# Side-chain replacements in a nanobody against a Chitinophaga secreted protein

The target is a secreted protein (Por secretion system target) from Chitinophaga.

Target sequence: MDQWSFILVASQLAGIFSVGEKAYTIRQDGAYANRFEISVAGDKVRGPVILTVLNDQHIPVRIIPFEPSSFASAQKVQLTGLPSGKYIFNFSLTGKAGEKAFEIRQE

Starting nanobody sequence: QVQLVESGGGSVQAGGSLRLSCAASGVDSSRSMLGWFRQAPGKQREFVAAIILSSGRTYYADSVKGRFTITRDNAKNTMYLQMDSLKPEDTAVYYCNAQNRDYSGLLEDYWGQGTQVTVSS

Predicted complex (target, then binder):
């Protein structure tokens, strides 16, 4: 994980994080607990954008790159093939990252 | 339809090298990641390496950084994992992974069937 910057963001599960100069939102779908929507507020996103999903042992289980220009609209992610349980979403904008935990349920 | 076929696994002694290949079809290079995960018996599947297809940016697990190199041959739609300085702890089934987007913006995972790597001490 040599592209990671660490930023401890314990904004206590508020669901909204500030990462560098950008604010973002990760929203879990109310009907499908393995679906998420990611929005980035503000001006054009210009750097690497990567979502890393880590299990409860902090092992990466998904690394999901986004084209920066795609955040002109919300980006959808569906996480199949993962056991139901708690996961940590590390969302990195331009090398700075915030973290939030979610409970994923598979049907 | 995404299809992933791994090859190149085998047995080597510690300190040796292997090169894994993953032939990938149906992958949209503008919106996709290709990667390698591995699973040892009785353990969870763990991340090894990934390459972002649009940018060529690479990522490695700490346990393999400096020893493994992921590359891609654009002309062949083939991803490679060069594994050098192999250790017994690298023994696992290695899986090719693709994360591809459909037209609705949903990301879906695809997996190959795996190739065995065995490193003897």
């Amino acid at each position: 994980m040599d592209q990671w910057s660490f930023i401890l963001v314990a904004s206590q599960l508020a669901g909204i994080f500030s990462v560098g100069e950008k604010a973002y939102t990760i929203r879990q779908d109310g009907a499908y607990a393995n679906r998420f929507e990611i929005s980035v507020a503000g001006d054009k996103v210009r750097g690497p954008v990567i979502l890393t999903v880590l299990n409860d042992q902090h092992i990466p289980v998904r690394i999901i790159p986004f084209e920066p220009s795609s955040f002109a609209s919300a980006q959808k992610v569906q996480l199949t093939g993962l056991p139901s349980g708690k996961y940590i979403f590390n969302f990195s904008l331009t090398g700075k990252a915030g973290e939030k935990a979610f409970e994923i349920r598979q049907e | 339809q995404v299809q992933l076929v791994e090859s190149g696994g085998g047995s080597v002694q510690a300190g040796g090298s292997l090169r894994l290949s993953c032939a990938a079809s149906g992958v949209d290079s503008s919106r996709s990641m290709l990667g390698w995960f591995r699973q040892a018996p009785g353990k969870q599947r763990e991340f090894v390496a990934a390459i972002i297809l649009s940018s060529g940016r690479t990522y490695y697990a700490d346990s393999v950084k400096g020893r493994f190199t992921i590359t891609r041959d654009n002309a062949k739609n083939t991803m490679y994992l060069q594994m050098d300085s192999l250790k017994p702890e690298d023994t696992a089934v290695y899986y090719c992974n693709a994360q591809n987007r459909d037209y609705s913006g949903l990301l879906e995972d695809y997996w190959g069937q795996g190739t065995q790597v065995t490193v003897s001490s």

All structures and effects on binding described here are computed predictions, not measurements.

## Step 1: R101N

Following R101N, predicted binding is reduced relative to the template, the best design so far, which here is the starting nanobody. In the binder's CDR3, R101 rests against target F66 and hydrogen-bonds to the backbone of target K76. With asparagine, which may be too short to reach them, no reliable pose emerges. The template keeps R101.

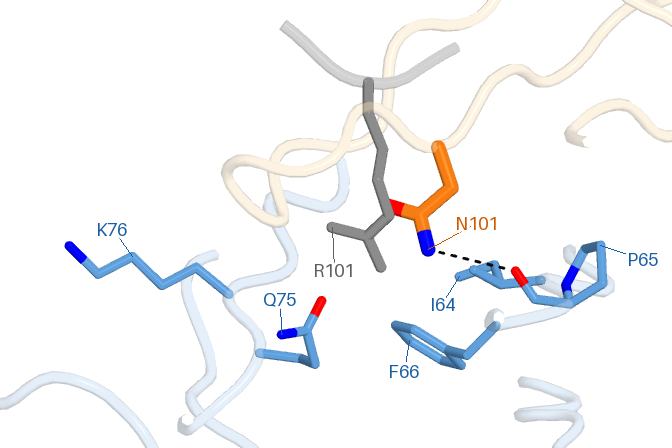
R101N, with the old side chain in gray, the new one in orange, and target I64, P65, F66, Q75 and K76 in blue. Throughout, dashed lines are the polar contacts of just the one model drawn; the text follows the consensus of the predictions, so the two can differ.

## Step 2: T58H

Taken alone, the T58H variant may well bind less tightly than the template, according to the prediction. T58, in CDR2, has no consistent contact with the target, and the variant's placement is uncertain, so contacts do not explain the loss. Threonine stays.

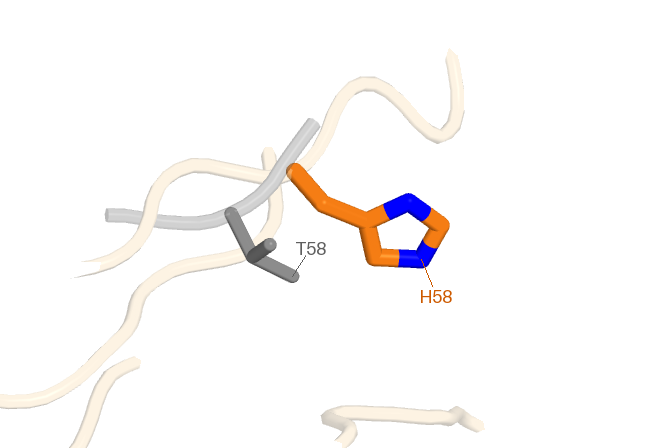
T58H, with no target residue near enough to be drawn.

## Step 3: I52R+L106F

Together, I52R+L106F are predicted to stabilize the complex. In CDR2, I52 lay against target P65, whereas R52 forms a salt bridge with target E67. In CDR3, L106 touched only target K76, whereas the broad ring of F106 lies across R35, K76, V77 and Q78. Even long polar side chains offer hydrocarbon stems for a ring to rest on.

The pose also shifts. Binder F37 gains contact with target R62, binder Q44 meets target V61 and hydrogen-bonds to target Y87, and binder L107 leaves target I64. Neither replacement can take sole credit, and both enter the template.

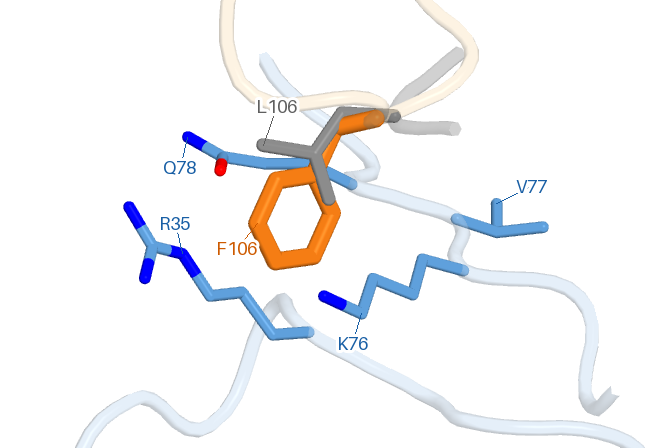
L106F beside target R35, K76, V77 and Q78.

## Step 4: S104D

From what the model says, S104D likely diminishes binding greatly. S104, in CDR3, only grazes target K76. An aspartate near a lysine might look attractive, yet the variant has no dependable pose. The slight original contact does not explain this, though the added charge may disturb the loop. S104 is retained.

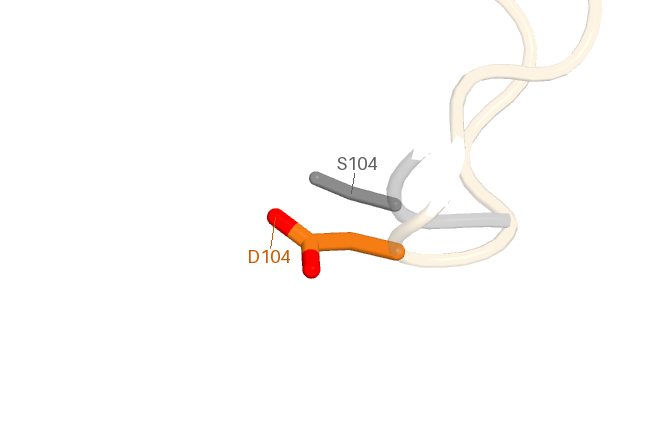
S104D, with no target residue within drawing distance.

## Step 5: F106D

The expected effect of F106D on affinity is strongly detrimental. The ring covering target R35, K76, V77 and Q78 gives way to a small carboxylate, and the binder can no longer be placed reliably. Despite its two basic residues, this patch appears to favor nonpolar surface over a complementary charge. The template is unchanged.

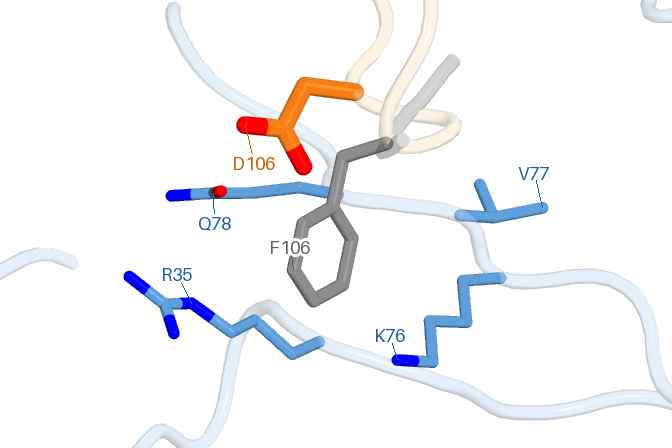
F106D with target R35, K76, V77 and Q78.

## Step 6: S30T+F106D

S30T+F106D is modelled as probably a far worse binder. S30, in CDR1, has no lasting target contact, while position 106 again loses its ring, and the pose is again uncertain. F106D alone suffices for a large loss, and S30T evidently does not rescue it. Neither is kept.

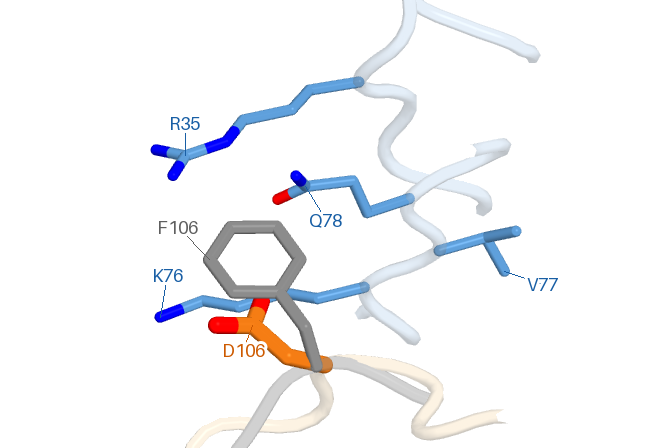
F106D near target R35, K76, V77 and Q78, with the variant laid onto the template's pose.

## Step 7: R101N

Following R101N, now made in the template carrying R52 and F106, predicted binding is sharply reduced. In this pose binder R101 hydrogen-bonds to target Q75, while the asparagine variant finds no convincing arrangement. The partner differs from that in step 1, but insufficient reach could account for both losses. R101 stays.

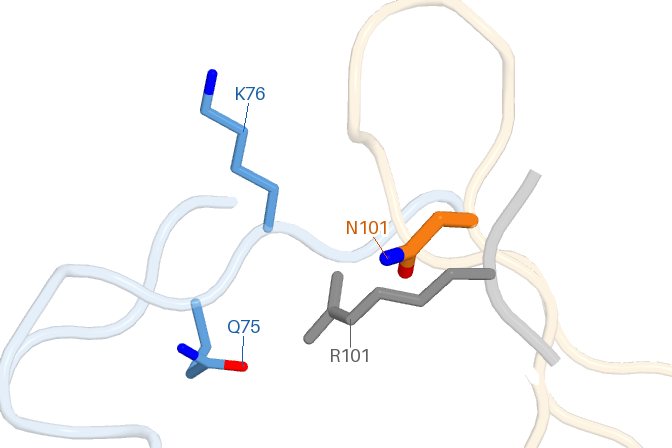
R101N beside target Q75 and K76.

## Step 8: F106V

On its own, the F106V variant may well bind less tightly than the template in the model. Valine touches only target Q78, giving up R35, K76 and V77. Binder L107 loses its backbone hydrogen bond with target K76, and binder F37 and Q44 part from target R62 and P83, respectively.

Two earlier contacts return, binder R101 with the target K76 backbone and binder L107 with target I64, but apparently do not compensate. Position 106 seems to need breadth as well as hydrophobicity, and F106 remains.

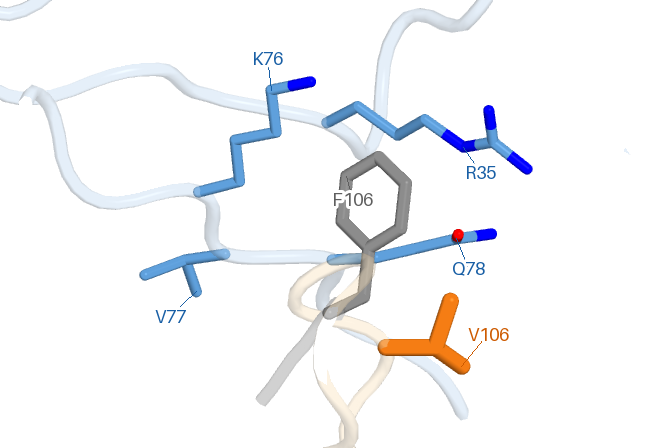
F106V with target R35, K76, V77 and Q78.

## Step 9: Y59V

The computed outcome of Y59V is a greatly destabilized complex. In CDR2, Y59 lies on a nonpolar patch formed by target I50, I63 and P65. Valine is probably too small to span it, and the variant yields no trustworthy pose. Tyrosine is kept.

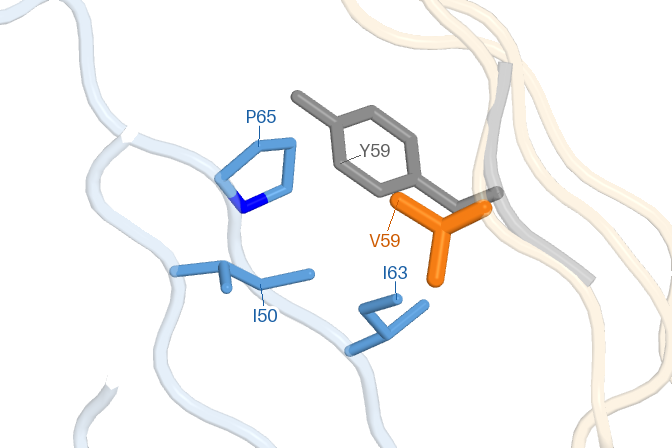
Y59V near target I50, I63 and P65, with the variant superimposed on the template's pose.

## Step 10: R52A

According to the model, R52A likely diminishes binding. Alanine cannot form the salt bridge with target E67 and hardly reaches that residue. Binder M33 also loses contact with target I63, and binder E46 with target I59. This suggests that the charge pair contributes, and the template retains R52.

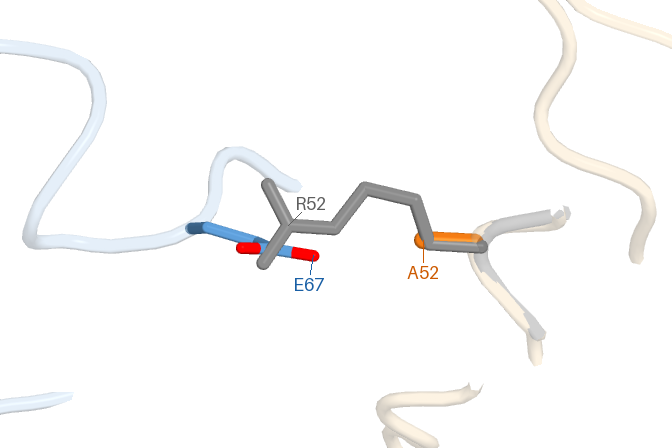
R52A beside target E67, with the old binder laid onto the new pose.

## Step 11: D109N

The predicted effect of D109N on affinity is severely detrimental. D109, in CDR3, forms a salt bridge with target R62. Asparagine has nearly the same shape but no charge, and it leaves the pose in doubt, so the charge is probably what matters. D109 stays.

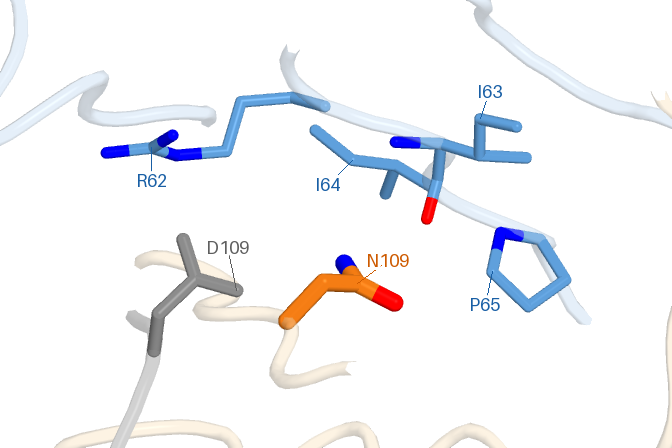
D109N with target R62, I63, I64 and P65.

## Step 12: R101Y

R101Y is modelled as probably a better binder. Tyrosine hydrogen-bonds to target Q75 as arginine did, while binder M33 and Y59 both lose contact with target I63. These contacts do not explain the gain. One possibility is that tyrosine offers the reach asparagine lacks, with less flexibility than arginine. Y101 joins the template.

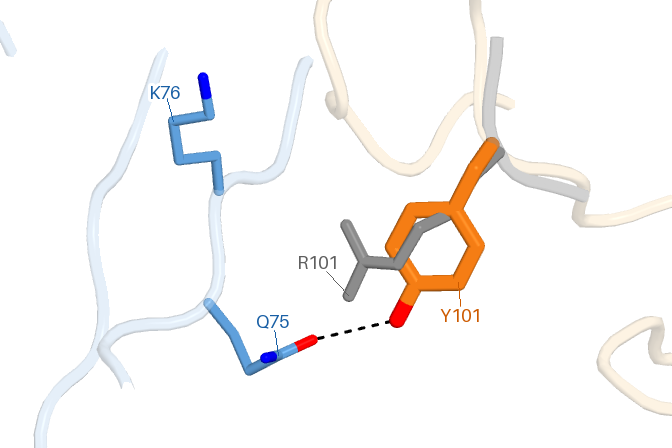
R101Y beside target Q75 and K76.

## Step 13: G105P+L107I

Following G105P+L107I, computed binding is greatly reduced. Binder G105 only brushes target K76, but binder L107 rests on target F66 and forms backbone-to-backbone hydrogen bonds with target K76 and Q78. The variant has no well-defined pose. Proline restricts the backbone and isoleucine branches close to it, so either might upset this pairing, but their effects cannot be separated. Both are discarded.

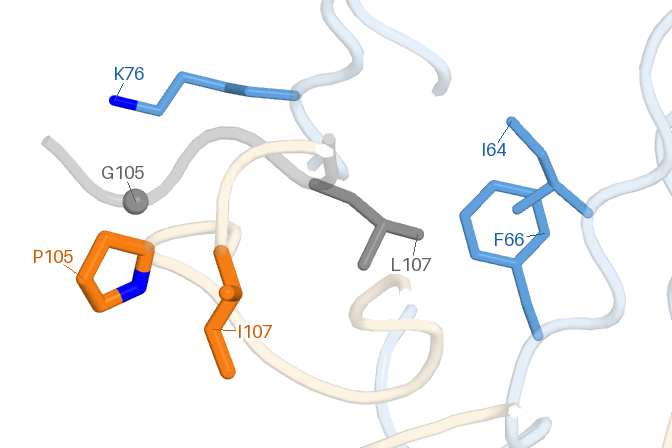
G105P+L107I near target I64, F66 and K76, with the variant overlaid on the template's pose.

## Step 14: L107W

Taken alone, L107W may well loosen binding, the prediction suggests. Tryptophan still contacts target F66 and keeps the backbone bond with target K76, but the one with Q78 disappears. Binder S104 also loses a backbone hydrogen bond to target K76, although binder R52 gains contact with target P65. The bulkier ring may pry CDR3 away from the target strand. L107 is retained.

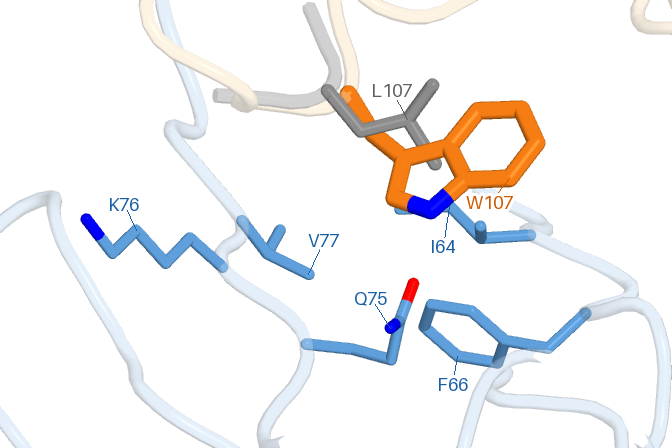
L107W with target I64, F66, Q75, K76 and V77.

## Step 15: M33I

The predicted outcome of M33I is a more stable complex. This CDR1 position sits against target P65 both before and after, so contacts give no clear reason. A shorter side chain may fit more easily beside the rigid proline ring. I33 is carried forward.

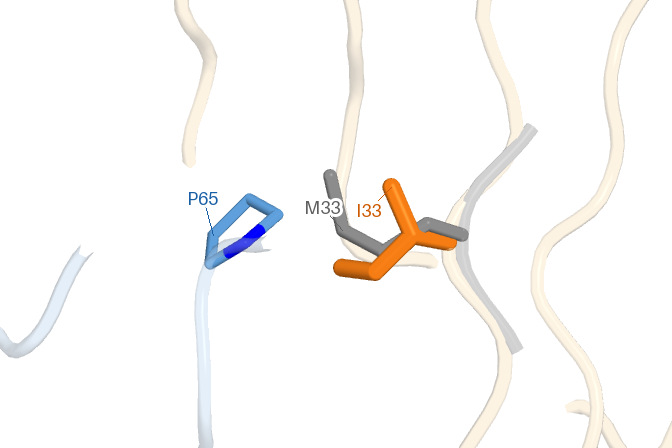
M33I beside target P65.

## Step 16: I33A

From what the model says, I33A likely enhances binding. Alanine still touches target P65, and contacts are gained elsewhere: binder R52 meets P65 too, binder S54 hydrogen-bonds to target E67, and binder L107 regains target F66. The trend from methionine through isoleucine to alanine suggests that a compact residue lets the surrounding loops settle closer. A33 enters the template.

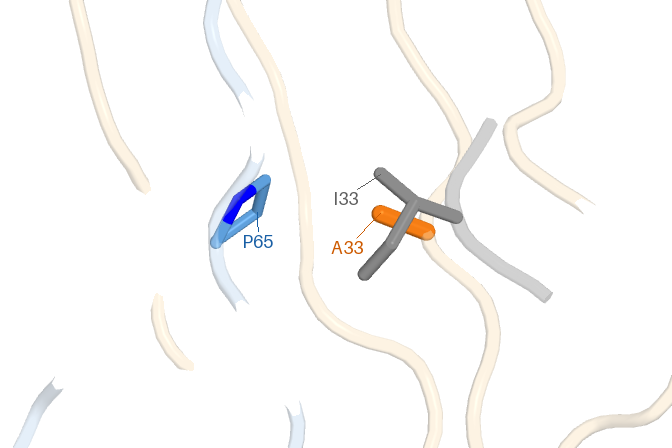
I33A beside target P65.

## The resulting design: M33A+I52R+R101Y+L106F

The best design overall carries M33A+I52R+R101Y+L106F. It is predicted to bind far better than the starting nanobody, and its interface is modelled with confidence.

Final sequence: QVQLVESGGGSVQAGGSLRLSCAASGVDSSRSALGWFRQAPGKQREFVAAIRLSSGRTYYADSVKGRFTITRDNAKNTMYLQMDSLKPEDTAVYYCNAQNYDYSGFLEDYWGQGTQVTVSS

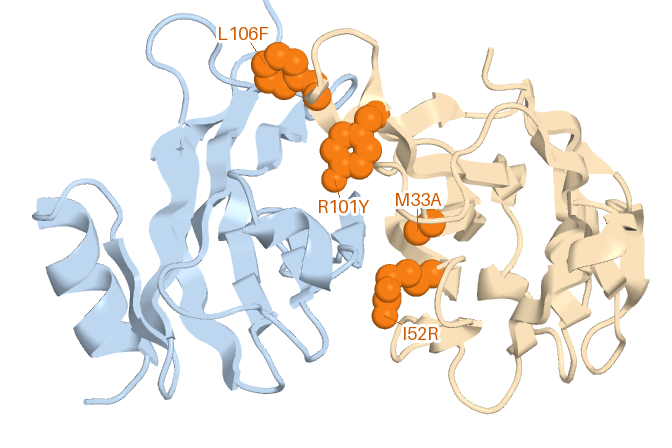
The whole final complex, with the target in pale blue, the binder in pale orange, and side chains that differ from the start as orange spheres.

## What this target wants from a binder

In the binder's CDR3, the predictions favor a broad aromatic ring at 106 over target R35, K76, V77 and Q78, and a negative charge at 109 opposite target R62. They favor leucine at 107, whose backbone pairs with target K76 and Q78, and a long hydrogen-bonding side chain at 101 for target Q75, with tyrosine the best of those tried.

In the other loops, they favor a small residue at 33 against target P65, arginine at 52 beside target E67, and tyrosine at 59 over target I50 and P65. Binder framework residues F37, Q44, E46, F47 and W111 extend the interface, mainly along target I59 to I63, though no replacements test them.

The predictions argue against shrinking the rings at binder positions 59 and 106, shortening 101, removing the charge at 52 or 109, and placing aspartate at 104 or 106, even with basic target residues nearby. Histidine at 58, tryptophan at 107 and the pair G105P+L107I are also disfavored.